Biochemist: The target is the plasmid stabilization system protein from the unclassified Parcubacteria group, and the binder is a 65-residue minibinder.
Target sequence: MAKWTIILSPLAIGHFNDLQPKQRQIIAHAIDRMHDNPFIGDVKALQGKEWKGRYRKRVGRFRIIFIPYQKILHIKISAIVMRSEQTYW
Starting binder: DEEVKRIIKVLDFAENQLYTLLDILDESDGGSGKNAVAIKTILDTAQSIDTAVDYLEEYLKRQQQ
Structures and outcomes here are all computed by a structure prediction model, and no experiment has checked them. The first mutant combines three swaps: Tyr19 to Phe and Asp26 to Glu in helix 1, and Gln47 to Asp in helix 2. What do the old residues touch, and how does the mutant fare?

Structural biologist: In the reference, Tyr19 packs against the target's Leu46, Arg54 and Ile65. Asp26's side chain hydrogen-bonds to the backbone of target Leu11, while binder Gln47 packs on Val81 and bonds to the backbone of Met82. The mutant comes out behind in the prediction, and the model finds no reliable placement for the new side chains. Phe19 keeps the ring but loses the polar hydroxyl, which may matter, though the three swaps can't be separated. The reference stays.

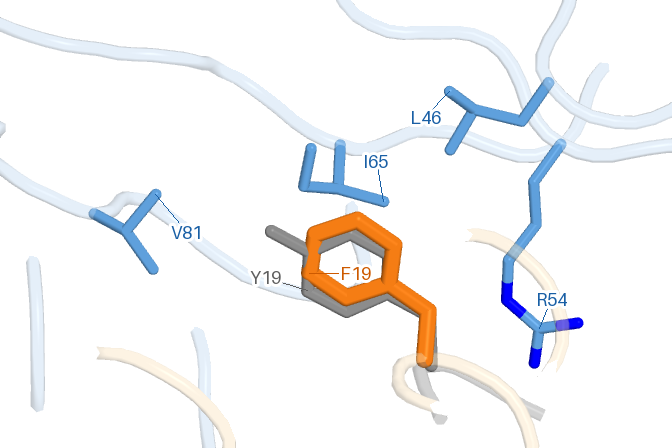
Tyr19 to Phe, with the old side chain gray, the new one orange, and the target's Leu46, Arg54, Ile65 and Val81 blue. Only one of the repeated predictions is pictured each time, with dashes for its possible hydrogen bonds; the discussion ignores those that don't recur across predictions.

Biochemist: Next, Asn16 to Glu with Tyr19 to Leu, both in helix 1. What is at stake?

Structural biologist: Asn16 lies against the target's Leu46 and Gln47, hydrogen-bonds to that Gln47, and reaches the backbone of Arg54. Tyr19 makes the contacts just described. The pair is predicted to be damaging, with no dependable pose for either newcomer. Leucine is greasy but has no aromatic ring to spread over Leu46, Arg54 and Ile65, a plausible part of the loss. Glu16 may contribute too. Neither swap is kept.

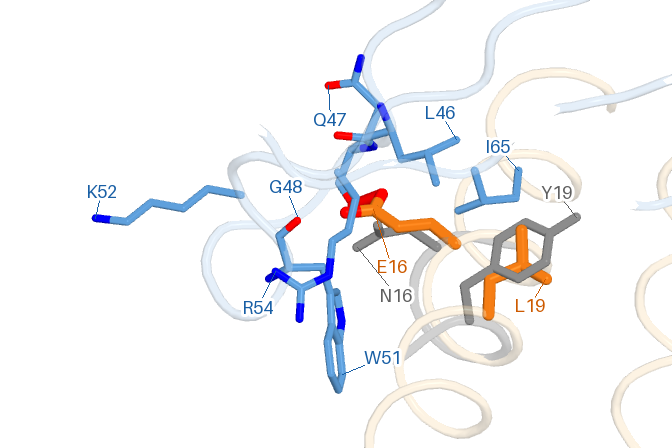
Asn16 to Glu and Tyr19 to Leu, near the target's Leu46, Gln47, Gly48, Trp51, Lys52, Arg54 and Ile65.

Biochemist: What about Glu15 to Lys together with Asp26 to Ser?

Structural biologist: Glu15 packs on target Leu46, and Asp26 holds the backbone of Leu11. Predicted affinity is lower for this mutant, and its contacts can't be read with any certainty. Lys15 reverses a charge on a side of the target that carries Lys44 and Arg56, so repulsion is a reasonable suspicion. Ser26 is also shorter and uncharged, and the blame can't be divided. The reference is unchanged.

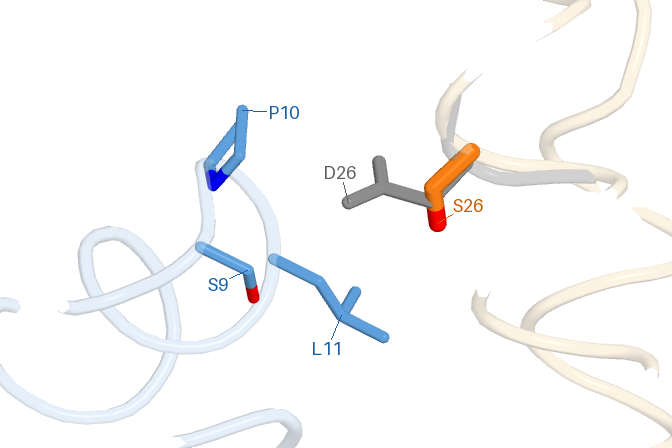
Asp26 to Ser, laid onto the earlier design's pose, beside the target's Ser9, Pro10 and Leu11.

Biochemist: Now a triple: Asn16 to Asp, Gln47 to Leu and Glu57 to Asp. Glu57 is near the end of helix 2.

Structural biologist: Glu57 forms salt bridges with the target's Lys44 and Arg58; Asn16 and Gln47 have the roles already given. This mutant is predicted to be tolerated, roughly level with the reference, so it isn't carried forward. Asp16 keeps its packing and its bond to target Gln47 but drops the one to Arg54's backbone. Leu47 still packs on Val81 without the bond to Met82. Asp57 only grazes Lys44, probably because its side chain is shorter. Elsewhere, Asp54 gains packing on Arg83 and Thr51 loses a bond to Ser84's backbone.

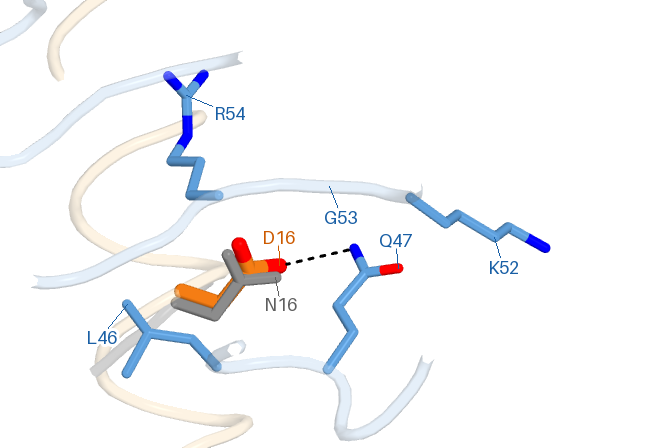
Asn16 to Asp, near the target's Leu46, Gln47, Lys52, Gly53 and Arg54.

Biochemist: Then Asp23 to Ser in helix 1, with Ile39 to Thr and Gln47 to Tyr in helix 2?

Structural biologist: Asp23 pairs its charge with target Arg54 and hydrogen-bonds to Ser78. Ile39 packs on Leu11, and Gln47 sits by Val81 and Met82. The model gives a predicted loss and no trustworthy contacts for the replacements. Ser23 can't form a salt bridge with Arg54, which likely costs something. Thr39 is also more polar against Leu11, and Tyr47 is bulkier, so the cause stays shared. The reference holds.

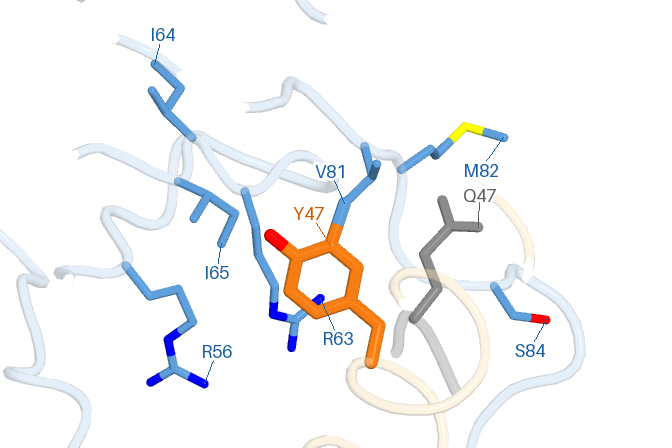
Gln47 to Tyr, near the target's Arg56, Arg63, Ile64, Ile65, Val81, Met82 and Ser84.

Biochemist: How about Glu15 to Met, Asp50 to Gln and Val53 to Glu?

Structural biologist: Glu15 packs on Leu46, Asp50 makes salt bridges with the target's Arg56 and Arg63, and Val53 has only slight contact with Lys44 and Arg58. The modelled interaction gets weaker, again without a clear view of the new side chains. Two acids become neutral next to a basic surface, which may outweigh the one acid added at 53. That is only an inference from three simultaneous changes, and all three are dropped.

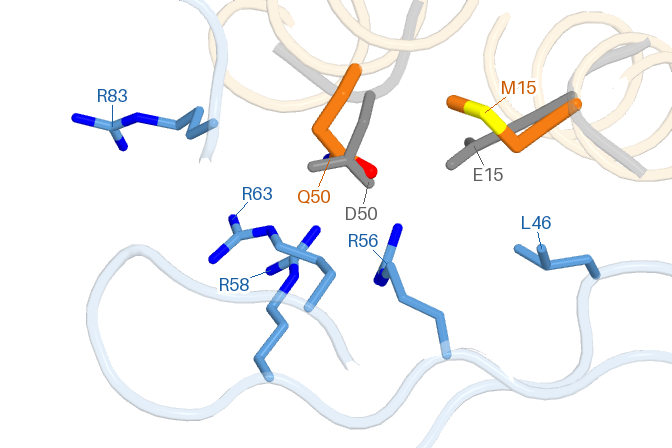
Asp50 to Gln and Glu15 to Met, laid onto the earlier design's pose, with the target's Leu46, Arg56, Arg58, Arg63 and Arg83.

Biochemist: The next mutant takes Asp12 to Ser, Gln47 to Asp and Asp50 to Ala. Asp12 is in helix 1; what does it do?

Structural biologist: It forms a salt bridge with target Lys44. Asp50 bridges Arg56 and Arg63, and Gln47 touches Val81 and Met82. The trio is predicted to be advantageous and becomes the new reference. Asp47 now forms a salt bridge with Arg63, packs on Ser84 and bonds to its backbone. Ala50 packs on Arg56 and Arg63, while Ser12 only brushes Lys44 and Leu46. Asp26 adds packing on Leu11. Some contacts go: Asn16's bond to Arg54's backbone, Thr51's to Ser84's, and Glu57's bridge to Arg58. One reading is that the acid facing Arg63 works better from 47 than from 50, but no single swap is isolated.

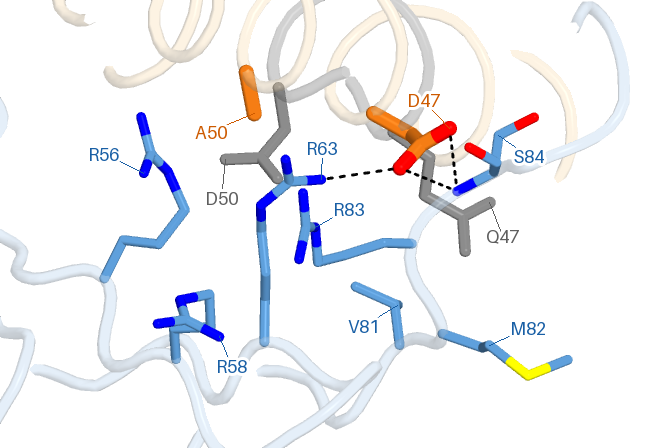
Gln47 to Asp and Asp50 to Ala, near the target's Arg56, Arg58, Arg63, Val81, Met82, Arg83 and Ser84.

Biochemist: With Ser12, Asp47 and Ala50 in place, try Glu15 to Gln, Thr20 to Asp and Asp47 to Asn.

Structural biologist: In this reference Glu15 packs on Leu46 and also forms a salt bridge with target Arg56. Thr20 hydrogen-bonds to Arg54, and Asp47 holds Arg63 and Ser84. The predicted loss is large, and the new contacts are unresolved. Gln15 and Asn47 are close in size to the acids they replace but carry no charge, so two salt bridges are probably forfeited. What Asp20 contributes is unclear. The reference stays put.

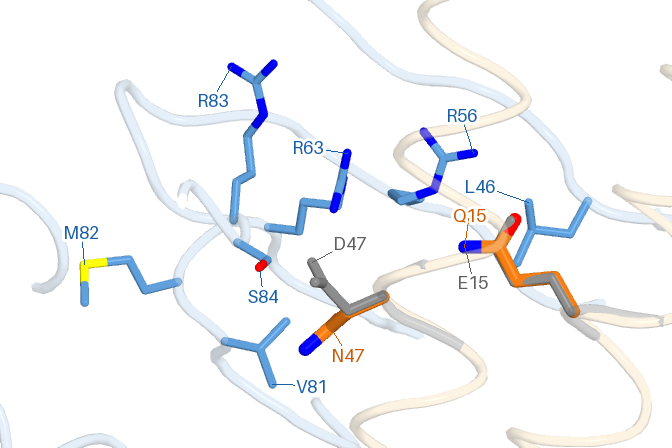
Asp47 to Asn and Glu15 to Gln, laid onto the earlier design's pose, with the target's Leu46, Arg56, Arg63, Val81, Met82, Arg83 and Ser84.

Biochemist: And Asn16 to Val with Ala50 to Glu?

Structural biologist: Asn16 now packs on the target's Leu46 and Gln47, and Ala50 lies against Arg56 and Arg63. This mutant falls behind in the prediction, and neither new residue has a settled position. Charge alone would favor Glu50 beside two arginines, so the contacts don't explain the result. Both swaps are set aside.

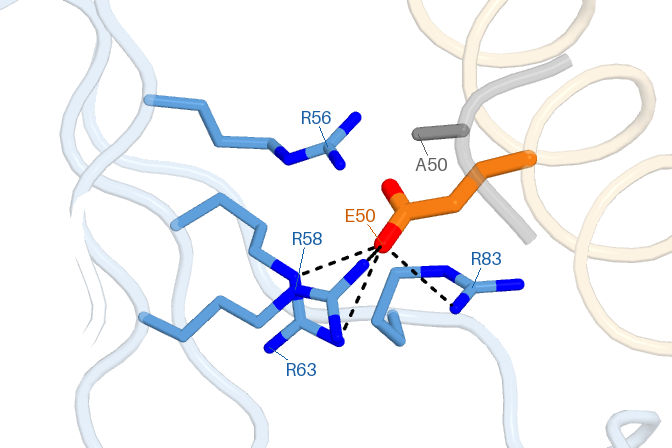
Ala50 to Glu, near the target's Arg56, Arg58, Arg63 and Arg83.

Biochemist: Next come Glu15 to Val, Glu27 to Pro and Asp47 to Ala. Glu27 is new to us.

Structural biologist: It is in helix 1 and forms a salt bridge with target Lys76. Glu15 bridges Arg56, and Asp47 bridges Arg63. The mutant is predicted to be severely damaging, and its interface can't be modelled with confidence. All three swaps remove an acid that faces a basic residue, and proline is also a poor fit within a helix. Either effect could dominate. The reference is kept.

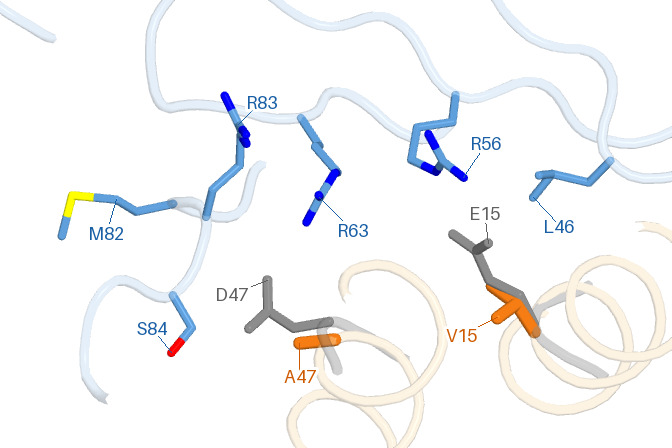
Asp47 to Ala and Glu15 to Val, laid onto the earlier design's pose, with the target's Leu46, Arg56, Arg63, Met82, Arg83 and Ser84.

Biochemist: Phe13 to Leu, Asp23 to Thr and Leu43 to Ala?

Structural biologist: Phe13 has only marginal contact with target Leu46. Asp23 carries the Arg54 salt bridge and the Ser78 bond, and Leu43, in helix 2, packs on Val81. Predicted affinity is much lower, with the replacements poorly placed. Thr23 is polar but uncharged, so it can't replace the salt bridge, and Ala43 offers less greasy surface to Val81. Those are the likelier costs, though they come bundled. No change to the reference.

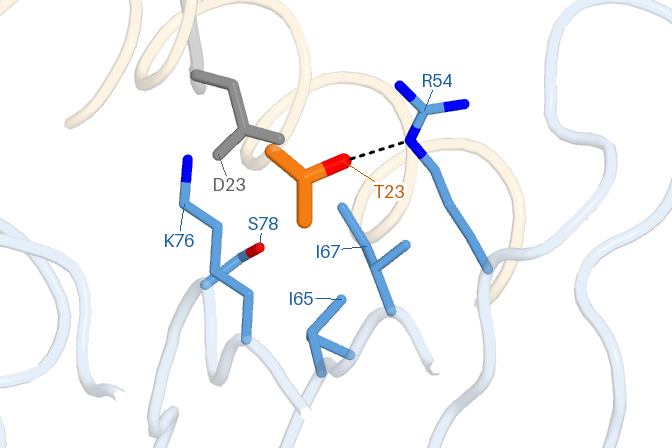
Asp23 to Thr, near the target's Arg54, Ile65, Ile67, Lys76 and Ser78.

Biochemist: Suppose Asp23 becomes Phe, and Asp54 becomes Glu?

Structural biologist: Asp54, in helix 2, forms salt bridges with the target's Arg56, Arg63 and Arg83. Asp23 is as before. The modelled interaction gets far weaker, and no firm contacts emerge. Phe23 is large and uncharged where an acid met Arg54, a likely problem. Glu54 keeps the charge on a longer side chain, and its share is unknown. The reference survives.

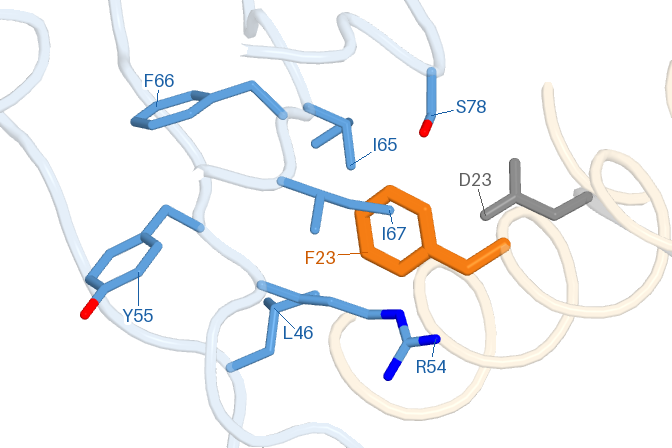
Asp23 to Phe, near the target's Leu46, Arg54, Tyr55, Ile65, Phe66, Ile67 and Ser78.

Biochemist: And Asp23 to Ile, alongside Glu15 to Asp and Val53 to Asn?

Structural biologist: Val53 now packs on target Lys44; Glu15 and Asp23 keep their bridges to Arg56 and Arg54. This one lands far behind in the prediction, with the new side chains left uncertain. Ile23 can neither pair with Arg54 nor hydrogen-bond to Ser78 through its side chain, a sensible partial explanation. Asp15 retains the charge but is shorter. All three are rejected.

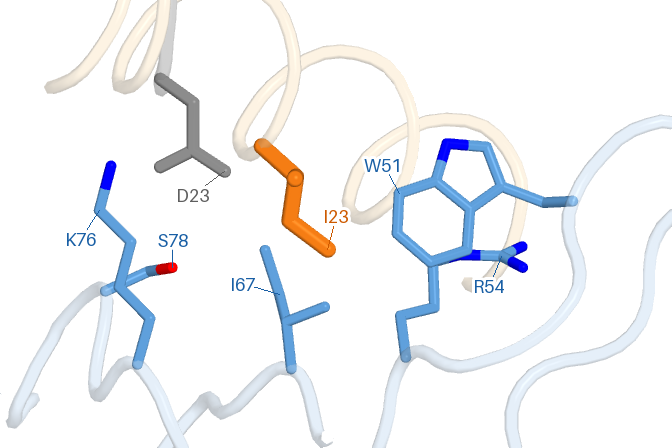
Asp23 to Ile, near the target's Trp51, Arg54, Ile67, Lys76 and Ser78.

Biochemist: Now Thr20 to Val in helix 1, with Tyr55 to Lys in helix 2.

Structural biologist: Thr20 hydrogen-bonds to target Arg54, while Tyr55 has no lasting contact with the target. The pair brings a predicted gain, so Val20 and Lys55 join the reference. Val20 packs on Arg54 instead of bonding to it, Glu15 adds packing on Arg56, and Lys55 still touches nothing steadily. Packing against the arginine may make up for the lost bond, but the contacts don't show which swap helps.

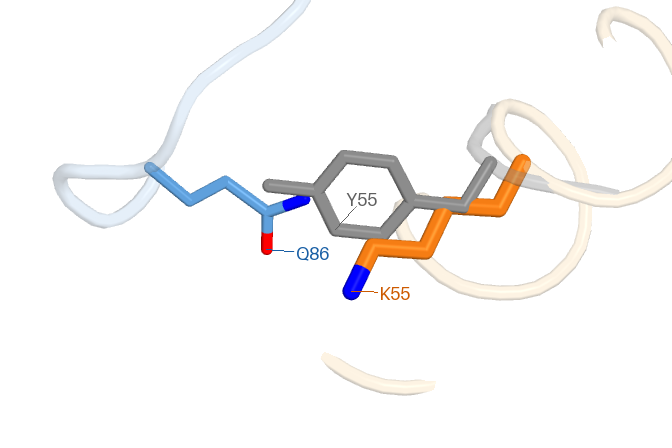
Tyr55 to Lys, with the target's Gln86.

Biochemist: From there, Ile39 to Leu, Asp44 to Ala and Ser48 to Thr, all in helix 2.

Structural biologist: Ile39 packs on target Leu11; Asp44 and Ser48 have no stable partners. The mutant comes out ahead in the prediction and is the new reference. Leu39 keeps the packing on Leu11, Thr48 now packs on Tyr88, and Asp26 gains a hydrogen bond to Ser9. Ala44 stays free of contacts. Thr48's extra methyl may help it meet Tyr88, though the gain belongs to the trio.

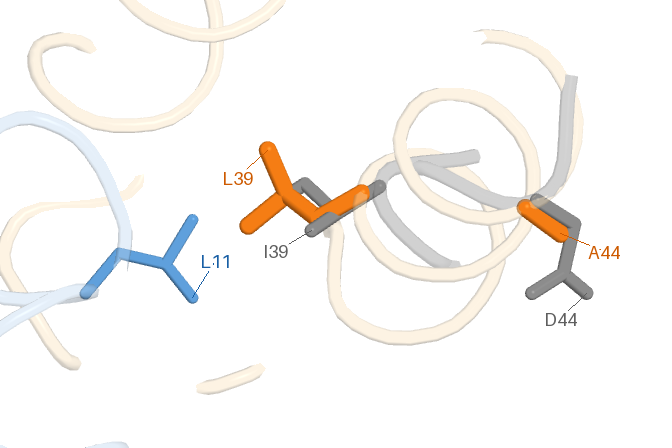
Ile39 to Leu and Asp44 to Ala, with the target's Leu11.

Biochemist: Phe13 to Asp, Asp26 to Glu and Asp47 to Asn, then?

Structural biologist: Phe13 barely meets Leu46. Asp26 bonds to Ser9 and to Leu11's backbone and packs on Pro10 and Leu11, and Asp47 bridges Arg63. It is a predicted loss, this time with readable contacts. Glu26 preserves every Asp26 contact, and Asp13 packs on Lys49. Asn47 has a hydrogen bond to Arg63 in place of the salt bridge, and bonds to Met82's backbone rather than Ser84's. Ser12 shifts from Leu46 to target Gln47, and Asn16 gains Gly53. The missing charge at 47 is the clearest suspect. The reference stands.

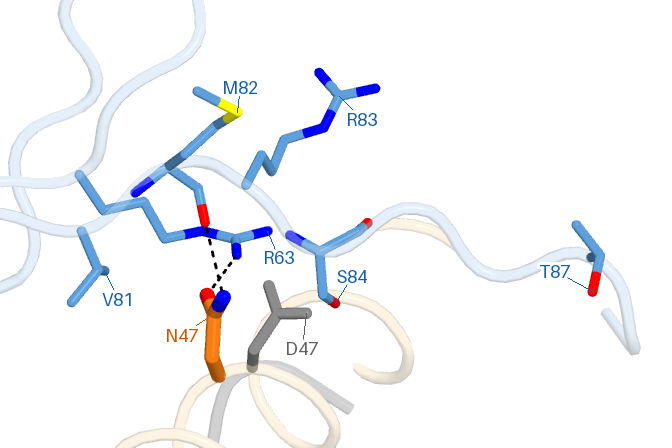
Asp47 to Asn, near the target's Arg63, Val81, Met82, Arg83, Ser84 and Thr87.

Biochemist: Phe13 to Val, Asp26 to Leu and Val53 to Trp?

Structural biologist: Asp26 has the contacts just listed, Val53 packs on Lys44, and Phe13 does little. The mutant is predicted to be heavily damaging, and its binding pose is unclear. Leu26 could still pack, but its side chain can't hydrogen-bond to Ser9 or Leu11's backbone, which probably hurts. Trp53 is much larger than valine and may add to the trouble. Nothing carries over.

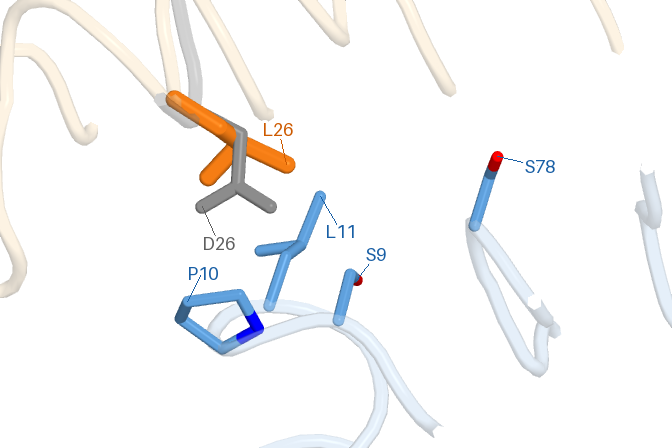
Asp26 to Leu, laid onto the earlier design's pose, with the target's Ser9, Pro10, Leu11 and Ser78.

Biochemist: Lastly, Asp26 to Tyr, Thr48 to Met and Thr51 to Asp.

Structural biologist: Thr51 hydrogen-bonds to target Arg63, Thr48 packs on Tyr88, and Asp26 is unchanged. Predicted affinity drops sharply. Tyr26 still packs on Pro10 and Leu11 but loses both hydrogen bonds. Met48 stays on Tyr88, and Asp51 packs there too, giving up Arg63. Asp47 gains a bond to Tyr88, while Val20 leaves Arg54 and Asp23 loses Ser78. The lost polar contacts fit the decline, without proving which swap starts it.

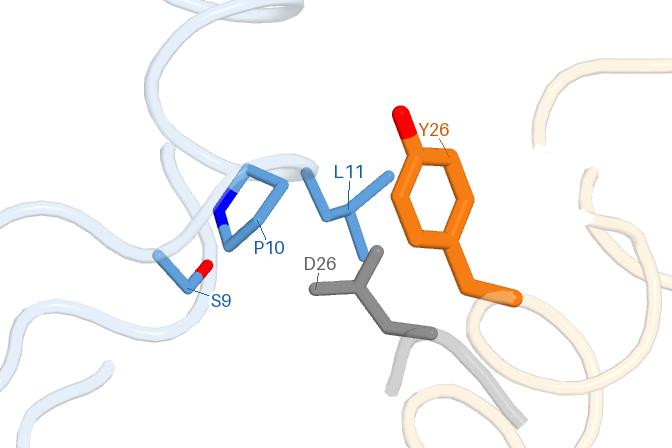
Asp26 to Tyr, near the target's Ser9, Pro10 and Leu11.

Biochemist: So which design finishes best?

Structural biologist: The reference with Ser12, Val20, Leu39, Ala44, Asp47, Thr48, Ala50 and Lys55, a large predicted gain over the start.
Final binder: DEEVKRIIKVLSFAENQLYVLLDILDESDGGSGKNAVALKTILATADTIATAVDKLEEYLKRQQQ

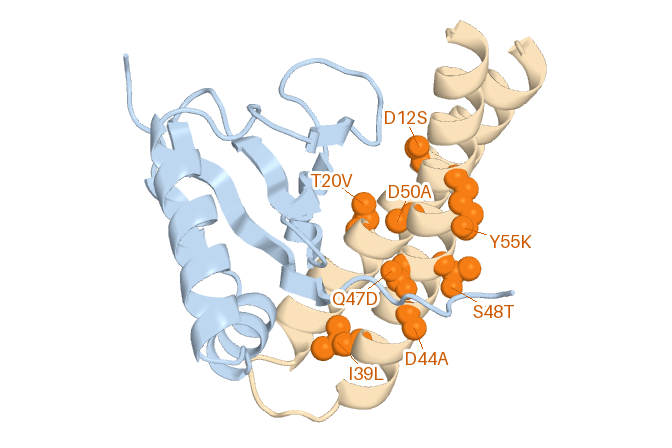
The whole final complex, with the target pale blue, the binder pale orange, and the side chains that differ from the start shown as orange spheres.

Biochemist: What does this target want from a binder?

Structural biologist: The predictions favor acids placed opposite its basic residues. In helix 1, that means Glu15 at Arg56 and Asp23 at Arg54; every replacement tried at either position sits in a losing mutant. Asp26 suits Ser9 and the backbone of Leu11. Glu26 keeps those contacts, so its own effect is open, but Ser, Leu and Tyr all appear in losing mutants.

In helix 2, Asp47 and Asp54 face Arg63, with Asp54 also reaching Arg56. Asp47 belongs to a winning trio, yet it also appears in the losing first mutant, so its benefit may depend on its neighbors. More acid isn't always better: small Ala50 is favored, while Gln and Glu there both come with losses.

Between the charges, the target wants greasy contact: Tyr19 over Leu46, Arg54 and Ile65, Leu39 on Leu11, and Leu43 on Val81. Val20 on Arg54 and Thr48 on Tyr88 fit as well. The predictions advise against neutralizing Glu15, Asp23 or Asp47, trimming Tyr19 or Leu43, or putting proline at Glu27. Because the swaps come in groups, each of these is a preference, not an isolated effect.